# Mutating a minibinder against a Methylovorus OmpA/MotB domain protein

The target was an OmpA/MotB domain protein from Methylovorus.

Target sequence: MYSLFRSTVCYALLAFTLSLTLSACKSTPAAPAQETLRQKQIRTLKEQGFVHTDDGWALSFADKLLFDTNQAVLNDRSRGAVQKVSKALQSVGLDKMRIEGHADATGRESYNVELSEQRAWAVADAFIQSGMPKSGIIVRGMGSQSPVASNATVAGRAENRRVSIIVVTD

Starting binder sequence: SIEARLERRKRQLRRQIRAASRQNRRAFDIALRSGGPARERALEQVEAAVDTLISLYAQMRTVYELLMAL

Computed backbone of the complex, before any changes:
């Protein structure tokens, strides 16, 4: 009786206050000013420019921003930018990811897979040199399998030539 | 010729890359399915395969640069 009565009154007061007021008699063990690790991870991903997708949180770099013409070696500016992203992820315990290289649909597909993987490994190396664990990184060359723009236009092909970083939270 | 030697090295590097990639995939699969010492051994194999692949792709980049200079 006493414990049931107290619970019933608490539920009624919480229902009324929640329907009528913002915060009276909260039963949730909330720390609304305090950020959980998952919330901090998501905030950090958003701050770094990651976008939520069905595969996880994705950030893409166009190849022309990462590499000099016909190269698979990161220029110094791009290495710094890539490593800054890596350090931000590490600071919130995000140390598992997939790094995918992508090409446009021109030329032989076997070459496109090889080149895209080579470029993805260059980004992965920069992540590892910044302290990202080797065992947390999966690298794949995707060739032209997953276009994000039309392969019929110069601009679309430039967008398809990219390296994507996909982070899965939890 | 220099070109012929570079083309042979390119083919050799492709074979080594394919082998290291298979080892990397196998070791990742084992680590996902294992616990304890078996998982730790698999993770060590992953790290070794990662180091090998980074080195092989660096060597492949050098071969492409030298071929372009011919």
């Amino acid at each position: 009786m006493y414990s049931l009565f107290r619970s019933t009154v608490c539920y009624a007061l919480l229902a009324f206050t929640l329907s009528l007021t913002l915060s009276a008699c909260k039963s949730t063990p909330a720390a609304p000013a305090q950020e959980t690790l998952r919330q901090k991870q998501i905030r950090t991903l958003k701050e770094q420019g990651f976008v939520h997708t069905d595969d996880g949180w994705a950030l893409s770099f166009a190849d022309k921003l990462l590499f000099d013409t016909n190269q698979a070696v990161l220029n110094d500016r791009s290495r710094g930018a890539v490593q800054k992203v890596s350090k931000a992820l590490q600071s919130v315990g995000l140390d598992k990811m997939r790094i995918e290289g992508h090409a446009d649909a021109t030329g032989r597909e076997s070459y496109n897979v090889e080149l895209s993987e080579q470029r993805a490994w260059a980004v992965a190396d920069a992540f590892i040199q910044s302290g990202m664990p080797k065992s947390g990184i999966i690298v794949r060359g995707m060739g032209s399998q997953s276009p994000v723009a039309s392969n019929a236009t110069v601009a679309g092909r430039a967008e398809n030539r990219r390296v994507s970083i996909i982070v899965v939270t939890d | 010729s220099i070109e012929a030697r570079l083309e042979r090295r390119k083919r050799q590097l492709r074979r080594q890359i394919r082998a290291a990639s298979r080892q990397n995939r196998r070791a990742f699969d084992i680590a996902l399915r294992s616990g304890g010492p078996a998982r730790e051994r698999a993770l060590e194999q992953v790290e070794a395969a990662v180091d090998t692949l980074i080195s092989l792709y660096a060597q492949m980049r050098t071969v492409y640069e030298l071929l372009m200079a011919l």

Every structure and effect on binding described here was computed rather than measured.

## Tryptophan in place of Val50

The first mutant altered binder Val50, in helix 2. Its contacts were unknown because the starting design could not be placed reliably on the target. The mutation was predicted to be deleterious, and the start remained the incumbent. Placement stayed uncertain, leaving no structural explanation.

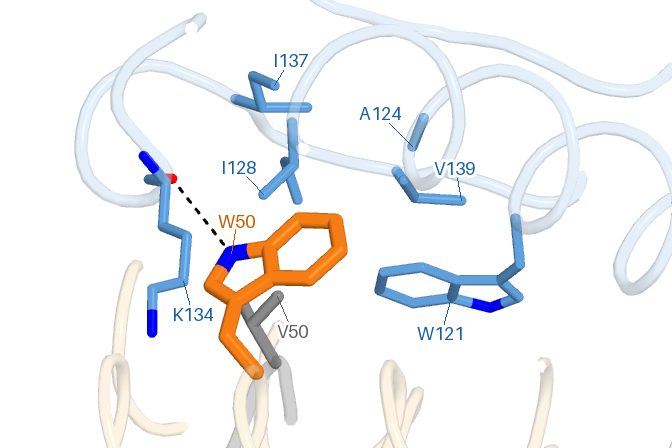
Tryptophan in place of Val50 near target Trp121 and Lys134, with the old side chain gray, the new one orange and target residues blue. In every panel, a dashed line is a polar contact in that particular model; the description keeps to bonds found in a majority of the models.

## Isoleucine in place of Arg61, leucine in place of Glu65

Two charged residues of binder helix 2, neither with known partners, became hydrophobic. The calculation disfavored the pair, and it was dropped. Again, no dependable binding mode emerged to show why.

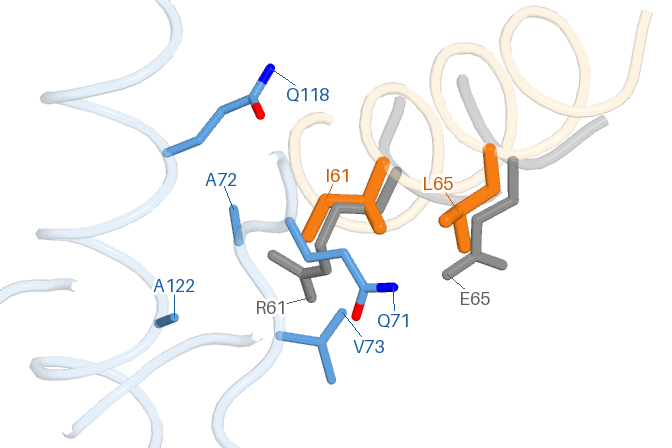
Isoleucine in place of Arg61 and leucine in place of Glu65, with target Val73 and Gln118.

## Tyrosine in place of Asn24, tryptophan in place of Tyr57

Each binder helix received a larger side chain at a position whose contacts were still undefined. This mutant was predicted to be strongly advantageous and became the incumbent.

The binder now had a well-defined position. Its Tyr24 lay against target Trp121 and hydrogen-bonded to the backbone of strand residues Ile137 and Val139. Its Trp57 covered the target helix at Glu114, Glu117, Gln118 and Trp121. Broad rings flanking the target's tryptophan plausibly anchored both helices, though their contributions could not be separated.

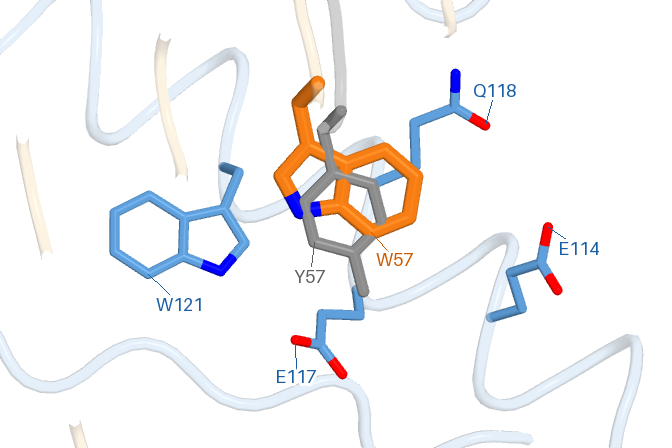
Tryptophan in place of Tyr57, with target Glu114, Glu117, Gln118 and Trp121.

## Glutamate in place of Leu43

Binder Leu43, in helix 2, only grazed target Ser135. Glutamate was predicted to be beneficial and was carried forward. It rested more fully against the serine, perhaps because a polar side chain suited this polar spot.

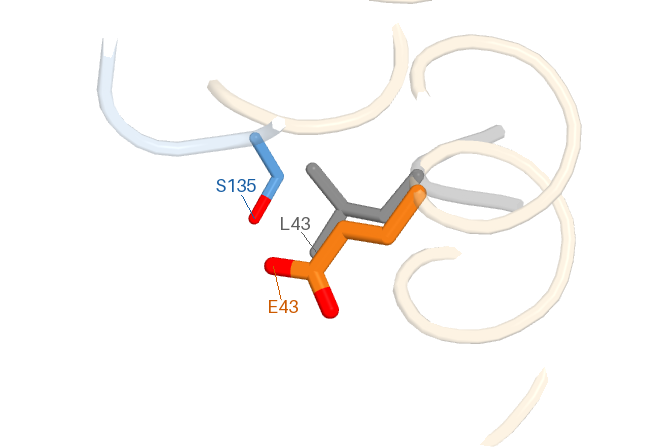
Glutamate in place of Leu43, with target Ser135.

## Tryptophan in place of Tyr24, glutamine in place of Arg25

Binder Tyr24 bridged target Trp121 and the strand backbone, while Arg25 had no lasting partner. Together the mutations were predicted to destabilize the complex, so the incumbent stood.

Trp24 touched target Ile138 and Val139 but lost Trp121 and the hydrogen bonds; Gln25 stayed unengaged. Binder Phe28 also left target Ile137, and Glu43 left Ser135. The larger ring may have shifted the binder, although it was never tested alone.

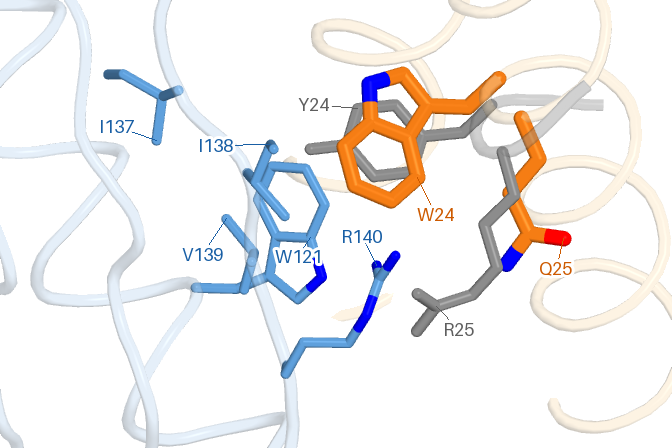
Tryptophan in place of Tyr24 and glutamine in place of Arg25, with target Trp121 and Ile137 through Arg140.

## Tyrosine in place of Arg25

Binder Arg25 still made no persistent contact. The calculation favored tyrosine, which joined the incumbent. Tyr25 lay across target Ile138 and Arg140 and hydrogen-bonded to the Val139 backbone. A ring with a hydroxyl apparently suited a strand offering both side-chain surface and an available backbone group.

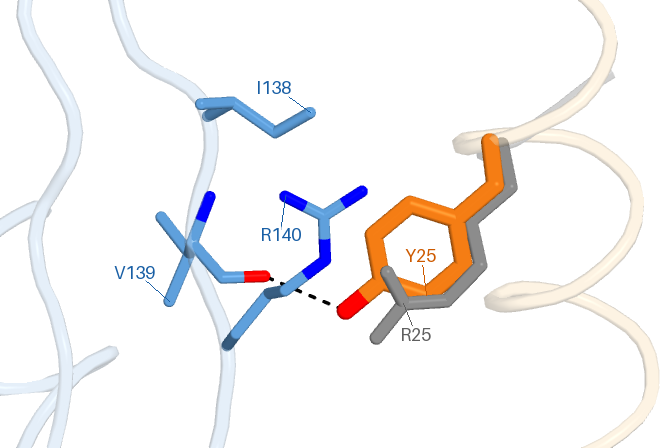
Tyrosine in place of Arg25, with target Ile138, Val139 and Arg140.

## Valine in place of Ala20, asparagine in place of Tyr64

Binder Ala20, in helix 1, had no steady target partner, whereas Tyr64, in helix 2, hydrogen-bonded to target Glu114. The pair was predicted to stabilize the complex and was kept. Val20 remained off the interface, and Asn64 gave up the hydrogen bond, merely brushing target Gln118. These contacts did not explain the gain.

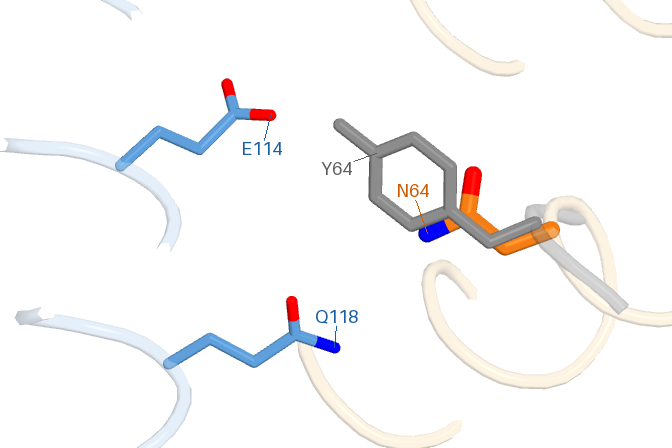
Asparagine in place of Tyr64, with target Glu114 and Gln118.

## Asparagine in place of Glu43

Binder Glu43 rested on target Ser135. The mutation was predicted to be neutral, and glutamate stayed. Asparagine kept the contact, suggesting that polarity mattered more here than negative charge.

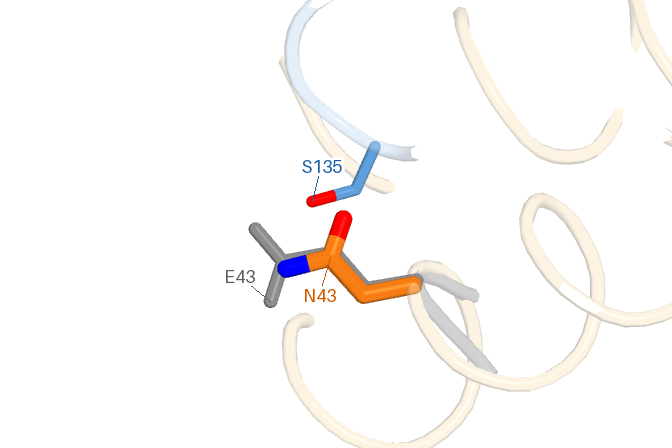
Asparagine in place of Glu43, with target Ser135.

## Tyrosine in place of Arg61

Binder Arg61 leaned on Val73 in a target loop. Tyrosine was predicted to be tolerated, without displacing the incumbent. It preserved that contact and added a hydrogen bond to target Gln71, which may have done little more than replace bonds to water.

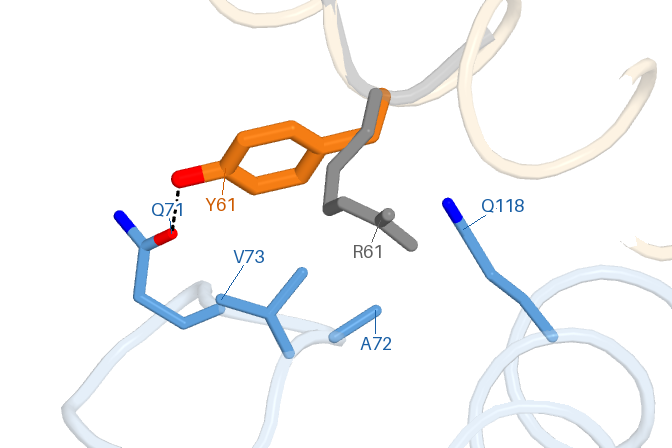
Tyrosine in place of Arg61, with target Gln71 and Val73.

## Tyrosine in place of Leu53, leucine in place of Trp57

Binder Leu53 and Trp57 both pressed on target Trp121, with Trp57 also spanning Glu114, Glu117 and Gln118. This mutant was predicted to be severely damaging and was discarded. The binder could no longer be positioned reliably. Crowding at 53, lost surface at 57, or both could have been responsible.

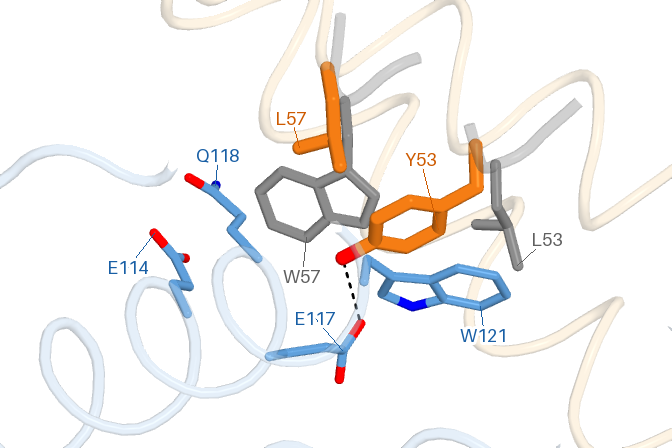
Tyrosine in place of Leu53 and leucine in place of Trp57, with target Glu114, Glu117, Gln118 and Trp121.

## Leucine in place of Ser21, tyrosine in place of Glu47

Binder Ser21 lightly touched target Glu117, and Glu47 lay against target Lys134. The calculation strongly disfavored the combination, leaving the incumbent unchanged.

Leu21 reached target Trp121, and Tyr47 contacted Lys134 and Ser135. However, binder Glu43, Asp51 and Ile54 lost their respective contacts with Ser135, Lys134 and Trp121. The added bulk may have pried helix 2 away, and removing an acid beside the lysine may also have hurt.

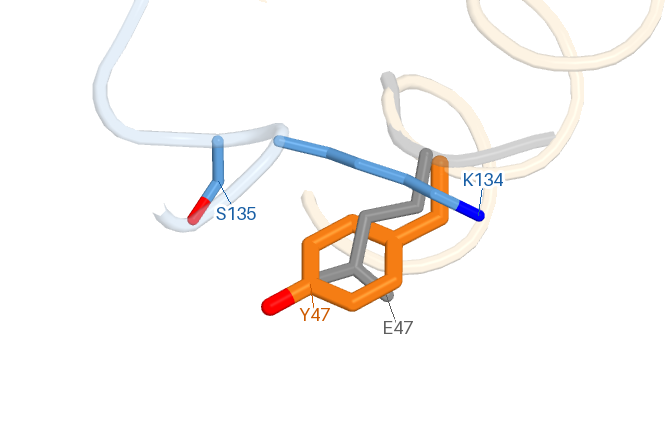
Tyrosine in place of Glu47, with target Lys134 and Ser135.

## Glutamate in place of Tyr25, lysine in place of Phe28

Binder Tyr25 engaged target Ile138 through Arg140, while Phe28 covered Ser135, Ile137 and Ile138. The charged replacements were predicted to be highly deleterious and were not retained.

Glu25 found no stable partner, and Lys28 kept only Ile138. Binder Tyr24 lost target Trp121 and its Val139 hydrogen bond, and Glu43 lost Ser135. Flexible, charged side chains probably made poor substitutes for rings over the strand's isoleucines.

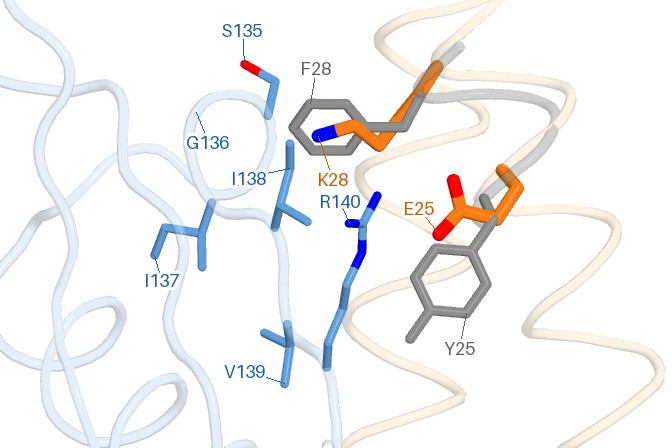
Glutamate in place of Tyr25 and lysine in place of Phe28, with target Ser135 through Arg140.

## Tyrosine in place of Leu53

Binder Leu53, which sat against target Trp121, was now mutated alone. Tyrosine was predicted to destabilize the complex greatly, so leucine remained. The defined binding mode vanished, probably because the ring did not fit. This mutation could therefore account for the earlier double mutant, leaving the effect of leucine at 57 unresolved.

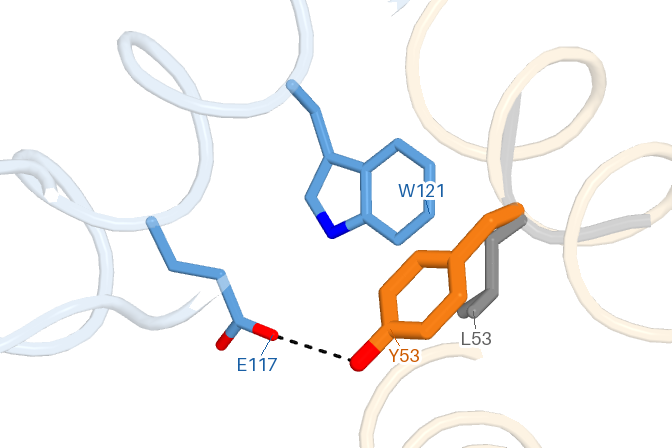
Tyrosine in place of Leu53, with target Glu117 and Trp121.

## Phenylalanine in place of Arg14

Binder Arg14, in helix 1, lay along target Glu114 and formed a salt bridge with it. Phenylalanine was disfavored by the calculation and set aside. It still touched Glu114 but could not pair with its charge. A new salt bridge from binder Arg18 to target Glu117 apparently did not compensate.

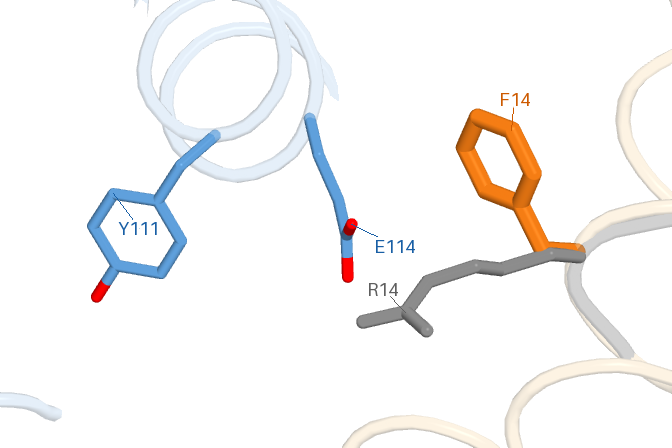
Phenylalanine in place of Arg14, with target Tyr111 and Glu114.

## Tyrosine in place of Phe28

Binder Phe28 contacted target Ser135, Ile137 and Ile138. Adding a hydroxyl was predicted to be neutral, and the incumbent held. Tyr28 retained only Ile138, hinting that a ring on that isoleucine was what counted.

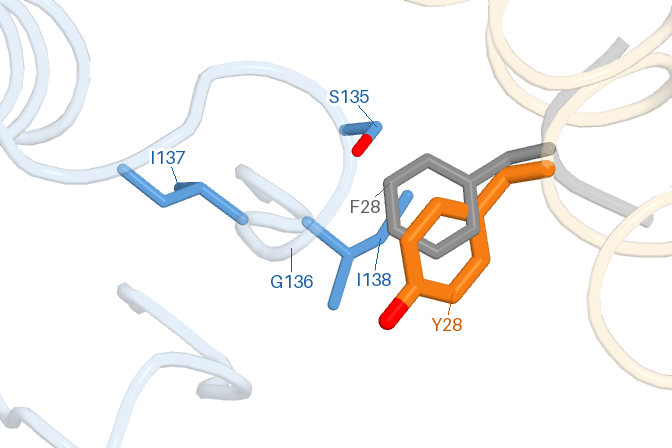
Tyrosine in place of Phe28, with target Ser135, Ile137 and Ile138.

## Phenylalanine in place of Tyr24

Binder Tyr24 by now touched target Trp121 and Ile138, besides hydrogen-bonding to the Ile137 and Val139 backbone. Losing its hydroxyl was predicted to be tolerated, though tyrosine was retained. Phe24 kept the side-chain contacts without the hydrogen bonds, while binder Val46 left target Ser135. The ring thus seemed to supply most of the benefit.

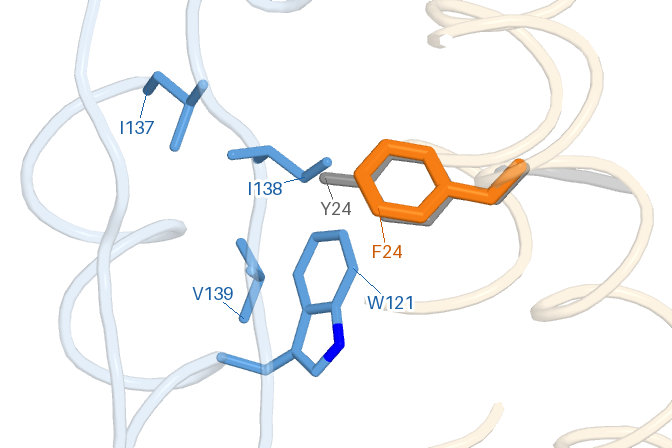
Phenylalanine in place of Tyr24, with target Trp121, Ile137, Ile138 and Val139.

## Tryptophan in place of Tyr25

Binder Tyr25 covered target Ile138 and Arg140 and bonded to the Val139 backbone. The calculation disfavored tryptophan, which was not adopted. Trp25 touched the same side chains but lacked the hydrogen bond, suggesting that tyrosine's hydroxyl or smaller size mattered here.

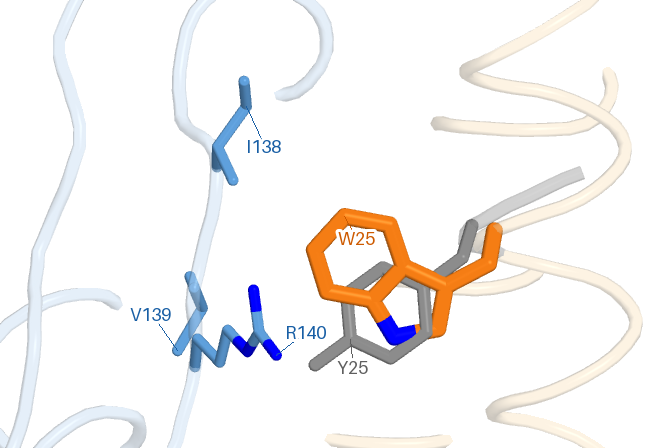
Tryptophan in place of Tyr25, with target Ile138, Val139 and Arg140.

## Leucine in place of Tyr24

Binder Tyr24 linked target Trp121 to Ile138 and the strand backbone. Leucine was predicted to be very damaging, and the incumbent stayed.

Leu24 reached only Trp121. Binder Tyr25 also lost target Ile138 and Arg140, and Phe28 lost Ile137. Since phenylalanine had been tolerated, the likely cause was the missing ring, which seemed to hold its neighbors on the strand.

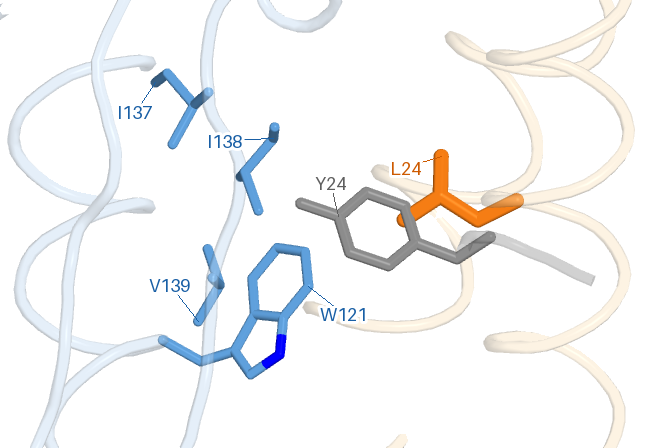
Leucine in place of Tyr24, with target Trp121, Ile137, Ile138 and Val139.

## The final design and what the target wants

The best design carried Val20, Tyr24, Tyr25, Glu43, Trp57 and Asn64. The calculation favored it greatly over the start and gave it a well-defined interface.

Final binder sequence: SIEARLERRKRQLRRQIRAVSRQYYRAFDIALRSGGPARERAEEQVEAAVDTLISLWAQMRTVNELLMAL

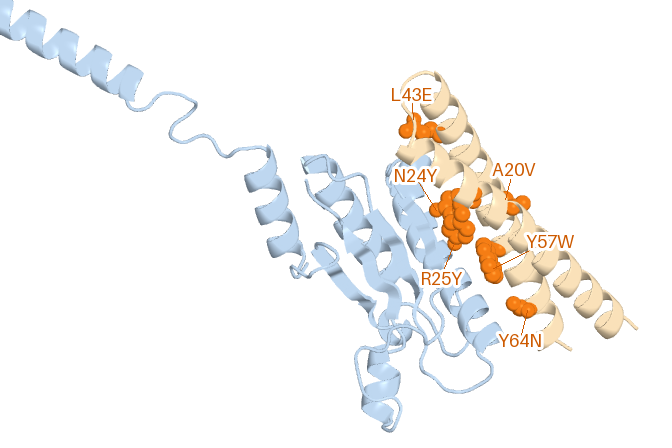
The final complex, with the target pale blue, the binder pale orange and side chains that differ from the start as orange spheres.

The predictions favored surrounding target Trp121 with binder Tyr24, Val50, Leu53, Ile54 and Trp57, although Trp57 was never tested alone. Along the target strand, they favored tyrosine or phenylalanine at binder positions 24 and 28, and tyrosine at 25. At the edges, they favored binder Arg14 opposite target Glu114 and a polar residue at 43 beside Ser135. Binder Glu47 and Asp51 met target Lys134, the latter through a salt bridge, and position 61 accepted arginine or tyrosine against Val73.

The calculations argued against leucine at binder position 24, tyrosine at 53, phenylalanine at 14 and tryptophan at 25 or, in the starting design, at 50. They also disfavored charging 25 and 28 together, or enlarging 21 and 47 together.